The target is large ribosomal subunit protein bL9 from Rubrobacter xylanophilus.

Target sequence: MQVILTQDVEKVGRRGDIVDVSRGYVRNYLVPRGLAEVATPAKLEEARRRMEEAAERERRLAERAEEIAETLNKSVITIEARTGEDERLFGSVTAANIAEAIEKARGIHLDRRKIRLEEPIRSLGTHQVPVQVHGEIEASVKVIVVPKL

Starting minibinder sequence: SLRELAKELIPVFDEAMEEALAEGDEDAIEFYRKELIFMIKGIKKGKRMAKRRFRKGIKRIKKKGAPKKFQRSVKRLYRKYLS

In silico complex, binder last:
């Protein structure tokens, strides 16, 4: 019997999945608890259409992410930072600062959490910064830190 | 103003470094990074030091054989803001 899960169900599937389970399990467990609904032909077609639309959205996101990664791999992003008497920064350059600099320089909006910076940058110079753009699509951007006026 | 000079200088160097990156020329990238920092430190200290450091940097950039478009851009900024 085919049903559409309305919530994640352990060892059965995730919300929105179409699963084939016993009629007894549907009648006595899944439906009474609001975990699934019976998959009529109309509901099956609607669920298929939603899955196809979601797959298409993911494909477009991945294509865009590949373009962004290619751009970032070719990019040099220069960030101004305050320095003390030596070449150490008065503060630091954080993932948020890098995300902002990338957006300003290239018009690419990145969540700061996708910028894999183990420690804030505290020195002038060249820094290679890994970026997780989308899913398994990764890039590395060259960040140059220079003194701020 | 000298602040405007620094704002215009950075993109000129970024373009040169991106060209070097595309060629896999890490030595050129390091050279450009050092020169950029040298010139910015000069700007930070004032117009006189900026003039001195730009003239030195322009000479080193020419000796390195940097692209002529890049050399002209740096010289243009010198004339616009420092001469």
């Amino acid at each position: 019997m085919q049903v559409i899960l309305t919530q994640d169900v352990e060892k059965v599937g995730r919300r929105g999945d179409i699963v084939d389970v016993s009629r007894g399990y549907v009648r006595n467990y899944l439906v009474p608890r609001g975990l699934a609904e019976v998959a009529t032909p109309a509901k099956l077609e609607e669920a298929r259409r939603r899955m196809e639309e979601a797959a298409e959205r993911e494909r477009r996101l991945a294509e865009r992410a590949e373009e962004i990664a290619e751009t970032l791999n070719k990019s040099v992003i220069t960030i101004e930072a305050r320095t003390g008497e030596d070449e150490r920064l008065f503060g630091s350059v954080t993932a948020a600062n890098i995300a902002e600099a990338i957006e300003k320089a290239r018009g690419i909006h990145l969540d700061r959490r996708k910028i894999r910076l183990e420690e804030p940058i505290r020195s002038l110079g060249t820094h290679q910064v890994p970026v997780q753009v989308h899913g398994e699509i990764e890039a590395s951007v060259k960040v140059i830190v220079v003194p701020k006026l | 103003s000298l602040r405007e000079l620094a704002k215009e200088l950075i993109p000129v160097f970024d373009e040169a470094m991106e060209e070097a990156l595309a060629e896999g020329d890490e030595d050129a990238i390091e050279f450009y990074r050092k020169e950029l920092i040298f010139m910015i430190k000069g700007i930070k200290k004032g117009k006189r030091m900026a003039k001195r450091r730009f003239r030195k940097g322009i000479k080193r950039i020419k000796k390195k054989g940097a692209p002529k478009k890049f050399q002209r851009s740096v010289k243009r900024l010198y004339r616009k803001y420092l001469s």

All structures and outcomes here are computed rather than measured, with effects on binding judged from the interfaces of predicted complexes.

The first trial, A6V, enlarges a residue in binder helix 1 that rests against the target's terminal Leu149. The mutant is predicted to bind far more avidly than the starting design and becomes the incumbent. Val6 meets the same leucine, and its two extra methyl groups probably make a snugger hydrophobic fit.

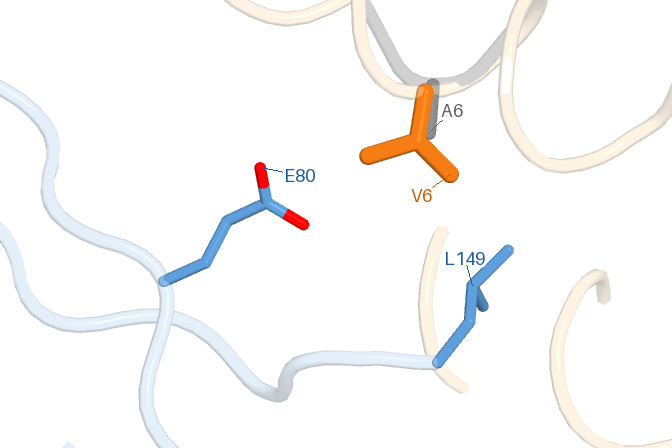
A6V beside target Glu80 and Leu149, with the old side chain in gray, the new one in orange and target residues in blue. Only one of the repeated predictions is pictured each time, with dashes for its possible hydrogen bonds; some don't hold up in repeat predictions, and the text doesn't count them.

S73K changes a serine in binder helix 4 that has no lasting contact with the target. Judged against the incumbent, it confers diminished predicted binding and is dropped. The lysine finds no steady partner on the target either, so the contacts do not explain the loss.

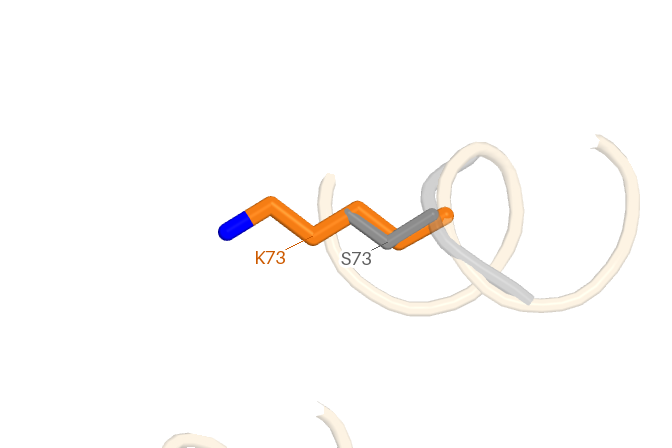
S73K, with no target residue near enough to be drawn.

K44Y puts an aromatic ring in binder helix 2, where Lys44 lies against target Leu149. The mutation is expected to weaken binding greatly. Yet Tyr44 touches target Pro147, Lys148 and Leu149 and hydrogen-bonds to their backbone. These contacts leave the result unexplained, and show that a busier interface need not be a better one.

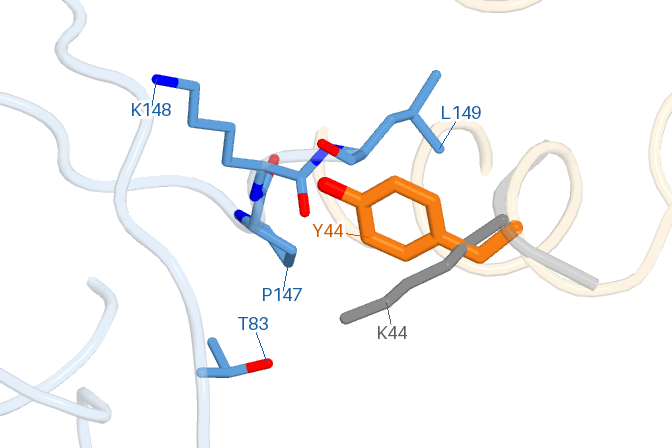
K44Y with target Thr83, Pro147, Lys148 and Leu149.

L36V shortens a helix 2 side chain that sits on target Val146. In the model, this mutant binds less avidly than the incumbent. Val36 only grazes Val146, suggesting that leucine's reach is needed to close this hydrophobic contact.

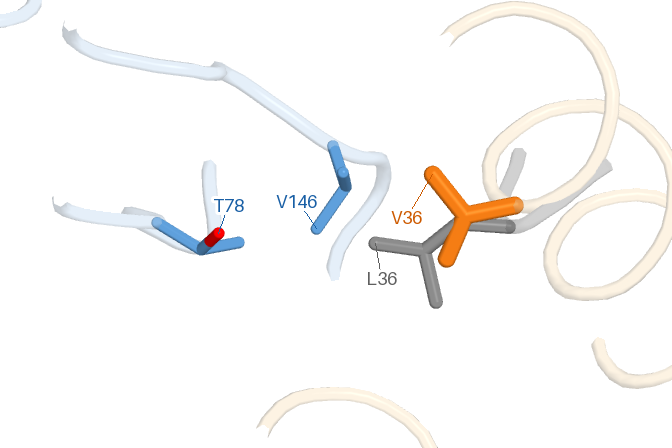
L36V near target Thr78 and Val146.

I10Q substitutes a polar amide for the helix 1 isoleucine that lies across target Thr78 and Glu80. Against the incumbent, it confers greatly diminished predicted binding. The mutant cannot be placed on the target with confidence, so its contacts are unknown. Isoleucine may cover the nonpolar portions of these two residues in a way that flexible glutamine cannot.

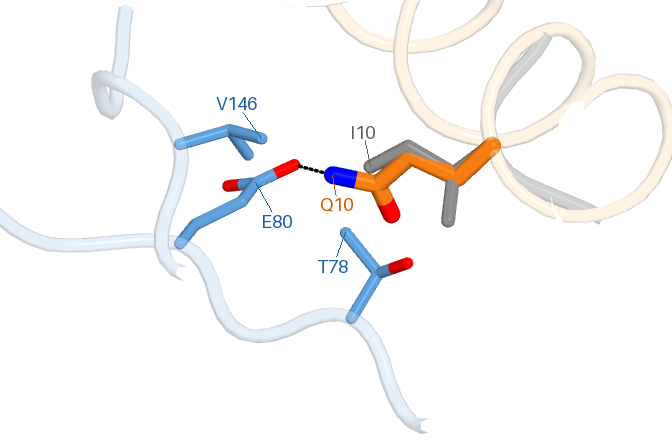
I10Q with target Thr78, Glu80 and Val146.

I40K introduces a charge where helix 2 meets target Val146 and Pro147. It is expected to weaken binding severely. Lys40 still touches Val146, forms a salt bridge with target Glu80 and hydrogen-bonds to the Pro147 backbone. Elsewhere, binder Asp14 gains a hydrogen bond to the backbone of target Thr78, and binder Arg33 trades target Thr126 for Ile144, while binder Arg3 and Lys41 lose target Leu149 and Glu87, respectively. The new polar bonds probably fail to repay the cost of disturbing other contacts and stripping water from a charge.

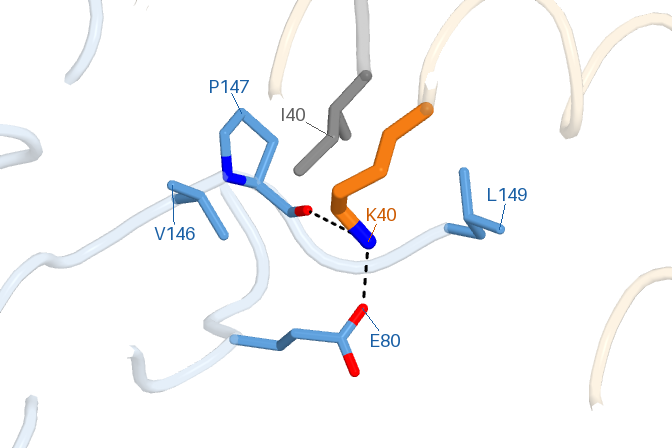
I40K among target Glu80, Val146, Pro147 and Leu149.

R3F replaces the helix 1 arginine that, in the incumbent, leans on target Leu149. The mutant is predicted to bind far less avidly. No reliable binding arrangement emerges for it. Although phenylalanine often pairs well with leucine, this position may need a flexible or positively charged side chain.

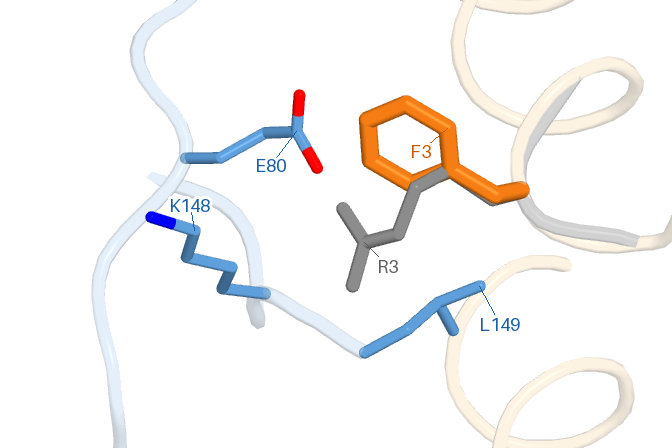
R3F laid onto the earlier design's pose, with target Glu80, Lys148 and Leu149.

D14N removes the charge from a helix 1 residue that hydrogen-bonds to target Thr78. It confers essentially no change in predicted binding, and the incumbent keeps Asp14. Asparagine also bonds to Thr78, which suggests that the charge is dispensable while the hydrogen bond survives.

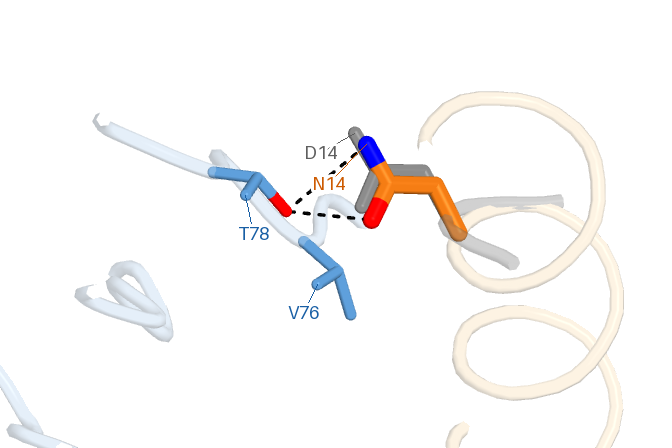
D14N beside target Val76 and Thr78.

E18H alters a helix 1 glutamate that touches target Ser75 and Val76, hydrogen-bonds to the Val76 backbone and forms a salt bridge with target Arg106. The mutation is expected to weaken binding sharply. His18 preserves the contacts with Ser75 and Val76, and binder Arg33 gains one with target Ile144. At Arg106, however, packing and a hydrogen bond replace the salt bridge, making the lost charge pairing the likely cause.

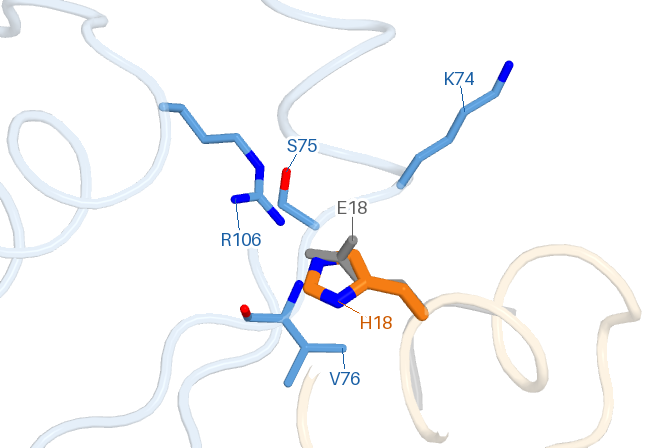
E18H with target Lys74, Ser75, Val76 and Arg106.

R3K exchanges the binder arginine beside target Leu149 for another basic residue. By prediction, the mutant should bind about as the incumbent does, and Arg3 stays. Lysine maintains the Leu149 contact, consistent with a site that accepts either long, positively charged side chain.

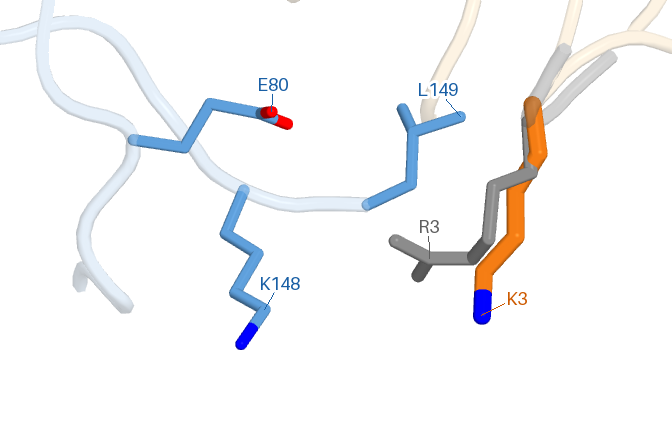
R3K near target Glu80, Lys148 and Leu149.

I29V trims one carbon from a helix 2 residue in contact with target Lys142. Judged against the incumbent, it confers much poorer predicted binding. Val29 still reaches Lys142, but binder Arg3 loses target Leu149, while binder Arg33 gains a hydrogen bond to target Thr126 and a contact with Ile144. These scattered changes hint that the binder settles differently, though they do not fully explain so large a loss.

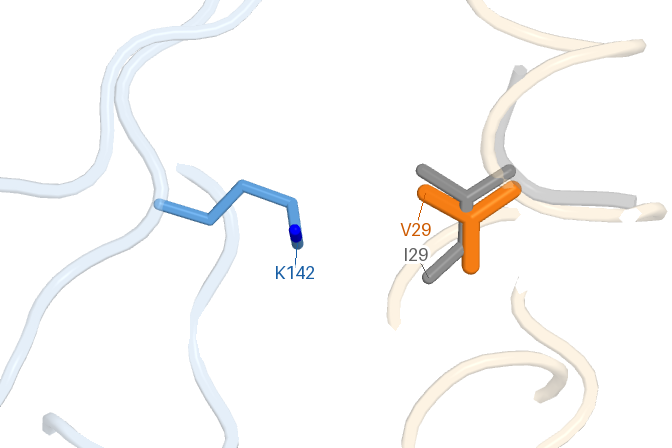
I29V beside target Lys142.

K41R changes the helix 2 lysine that forms a salt bridge with target Glu87 and touches Pro147. It is expected to leave binding much as it is, and is not carried forward. Arg41 keeps the bridge but gives up the proline contact, so the charge pair appears to be the more important interaction.

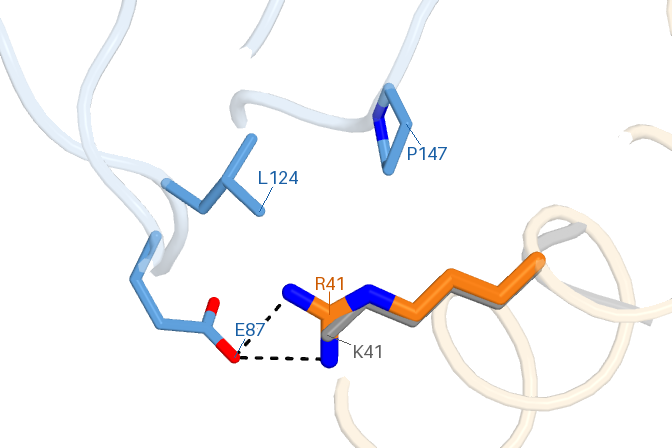
K41R with target Glu87, Leu124 and Pro147.

R3L puts an aliphatic side chain in place of the binder arginine that contacts target Leu149. The mutant is predicted to bind far less avidly than the incumbent. Its placement on the target is uncertain. With leucine and phenylalanine both disfavored and lysine tolerated, position 3 seems to need positive charge, a long flexible chain, or both.

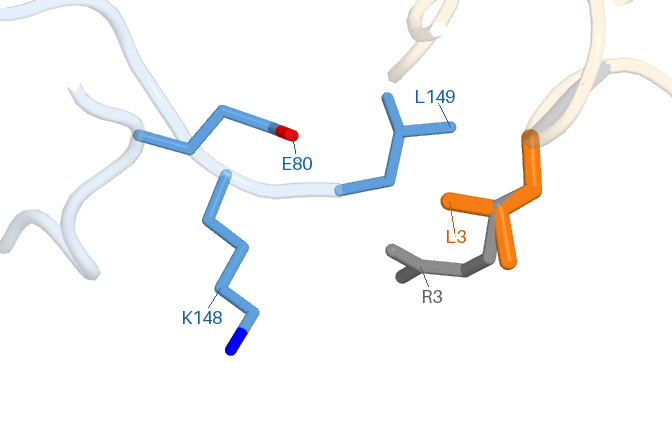
R3L laid onto the earlier design's pose, with target Glu80, Lys148 and Leu149.

E18V installs a short nonpolar residue where the binder's glutamate engages target Ser75, Val76 and Arg106. Relative to the incumbent, it confers greatly diminished binding in the model. Val18 retains only the packing against Val76, without the backbone hydrogen bond or salt bridge. Both replacements at this position lose the ion pair with Arg106, strengthening the inference that the carboxylate matters.

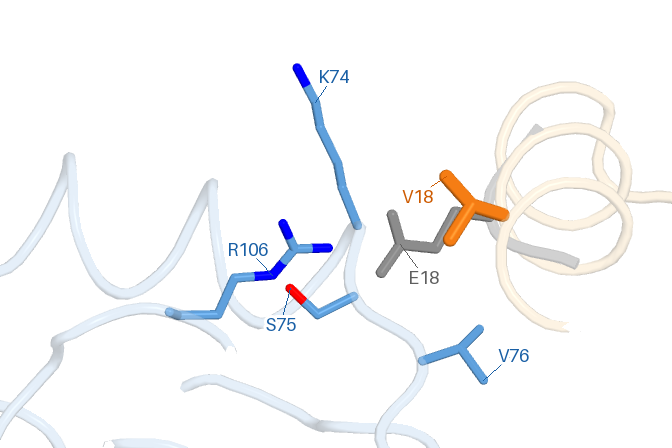
E18V with target Lys74, Ser75, Val76 and Arg106.

R33A cuts back a helix 2 arginine that lies over target Gly125 and Thr126. The mutation is expected to improve binding, and it joins A6V in the incumbent. Ala33 only brushes target Thr126 and Ile144, but binder Glu30, a helical turn away, now rests on Thr126 and hydrogen-bonds to it. Removing the bulky arginine plausibly frees this neighbor to make a better contact.

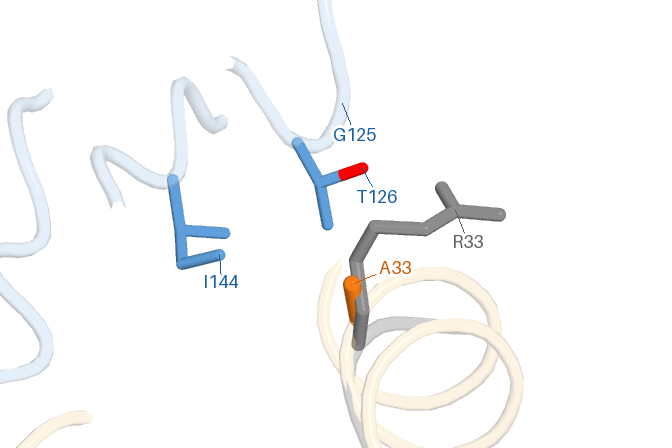
R33A near target Gly125, Thr126 and Ile144.

V6L lengthens the helix 1 valine that sits against target Leu149. The mutant is predicted to bind about as well as the incumbent, so Val6 remains. Leucine touches the same partner, suggesting that valine already supplies the useful hydrophobic bulk.

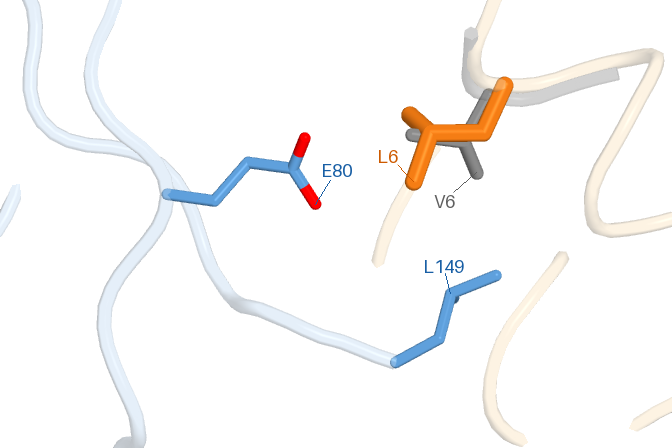
V6L beside target Glu80 and Leu149.

I43V shortens a helix 2 residue that also adjoins target Leu149. It confers no appreciable change in predicted binding, and Ile43 is retained. Valine still reaches the leucine, so the missing carbon appears to contribute little here.

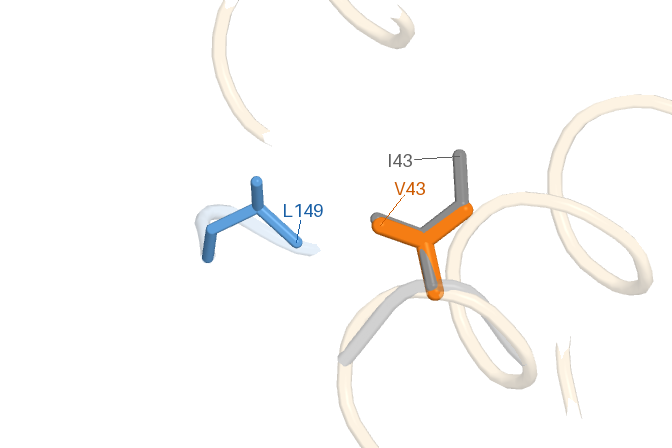
I43V beside target Leu149.

The best design overall carries A6V and R33A. Its interface is modelled with confidence, and it is predicted to bind far better than the starting design.

Final sequence: SLRELVKELIPVFDEAMEEALAEGDEDAIEFYAKELIFMIKGIKKGKRMAKRRFRKGIKRIKKKGAPKKFQRSVKRLYRKYLS

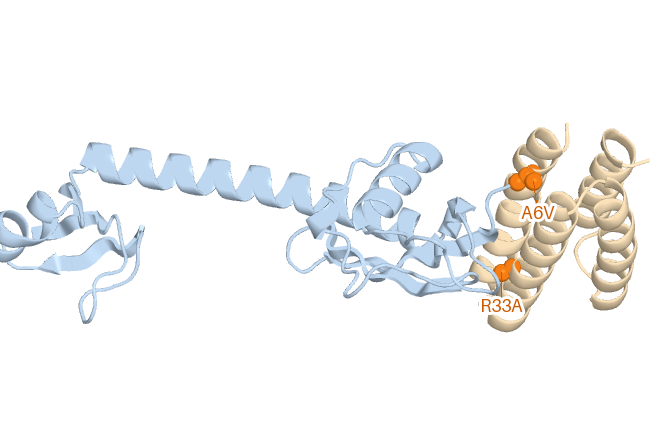
The whole final complex, with the target in pale blue, the binder in pale orange and the side chains changed by A6V and R33A as orange spheres.

The predictions favor a binder whose first two helices lay well-fitted aliphatic side chains along the target's strands and C-terminal tail. Around target Leu149, binder position 6 prefers valine or leucine to alanine, and position 43 accepts isoleucine or valine. Beside that same leucine, position 3 favors arginine or lysine over the hydrophobic residues tried, and position 44 favors lysine over tyrosine. Along the strands, the preferred binder residues are Ile10 on target Thr78 and Glu80, Ile29 on Lys142, Leu36 on Val146, and Ile40 on Val146 and Pro147. Binder Met17, Leu21 and Ile37 add further packing, and Glu26 pairs with target Lys142, though none of these was varied.

Among the polar contacts, the predictions favor glutamate at binder position 18 for target Arg106. They accept aspartate or asparagine at 14 for target Thr78, and lysine or arginine at 41 for target Glu87. A small residue at 33 is favored, apparently because it lets binder Glu30 reach target Thr126. They disfavor shortening binder Ile29 or Leu36, putting polar groups at 10 or 40, removing the charge at 18 and, for unclear reasons, placing lysine at binder position 73, outside the interface.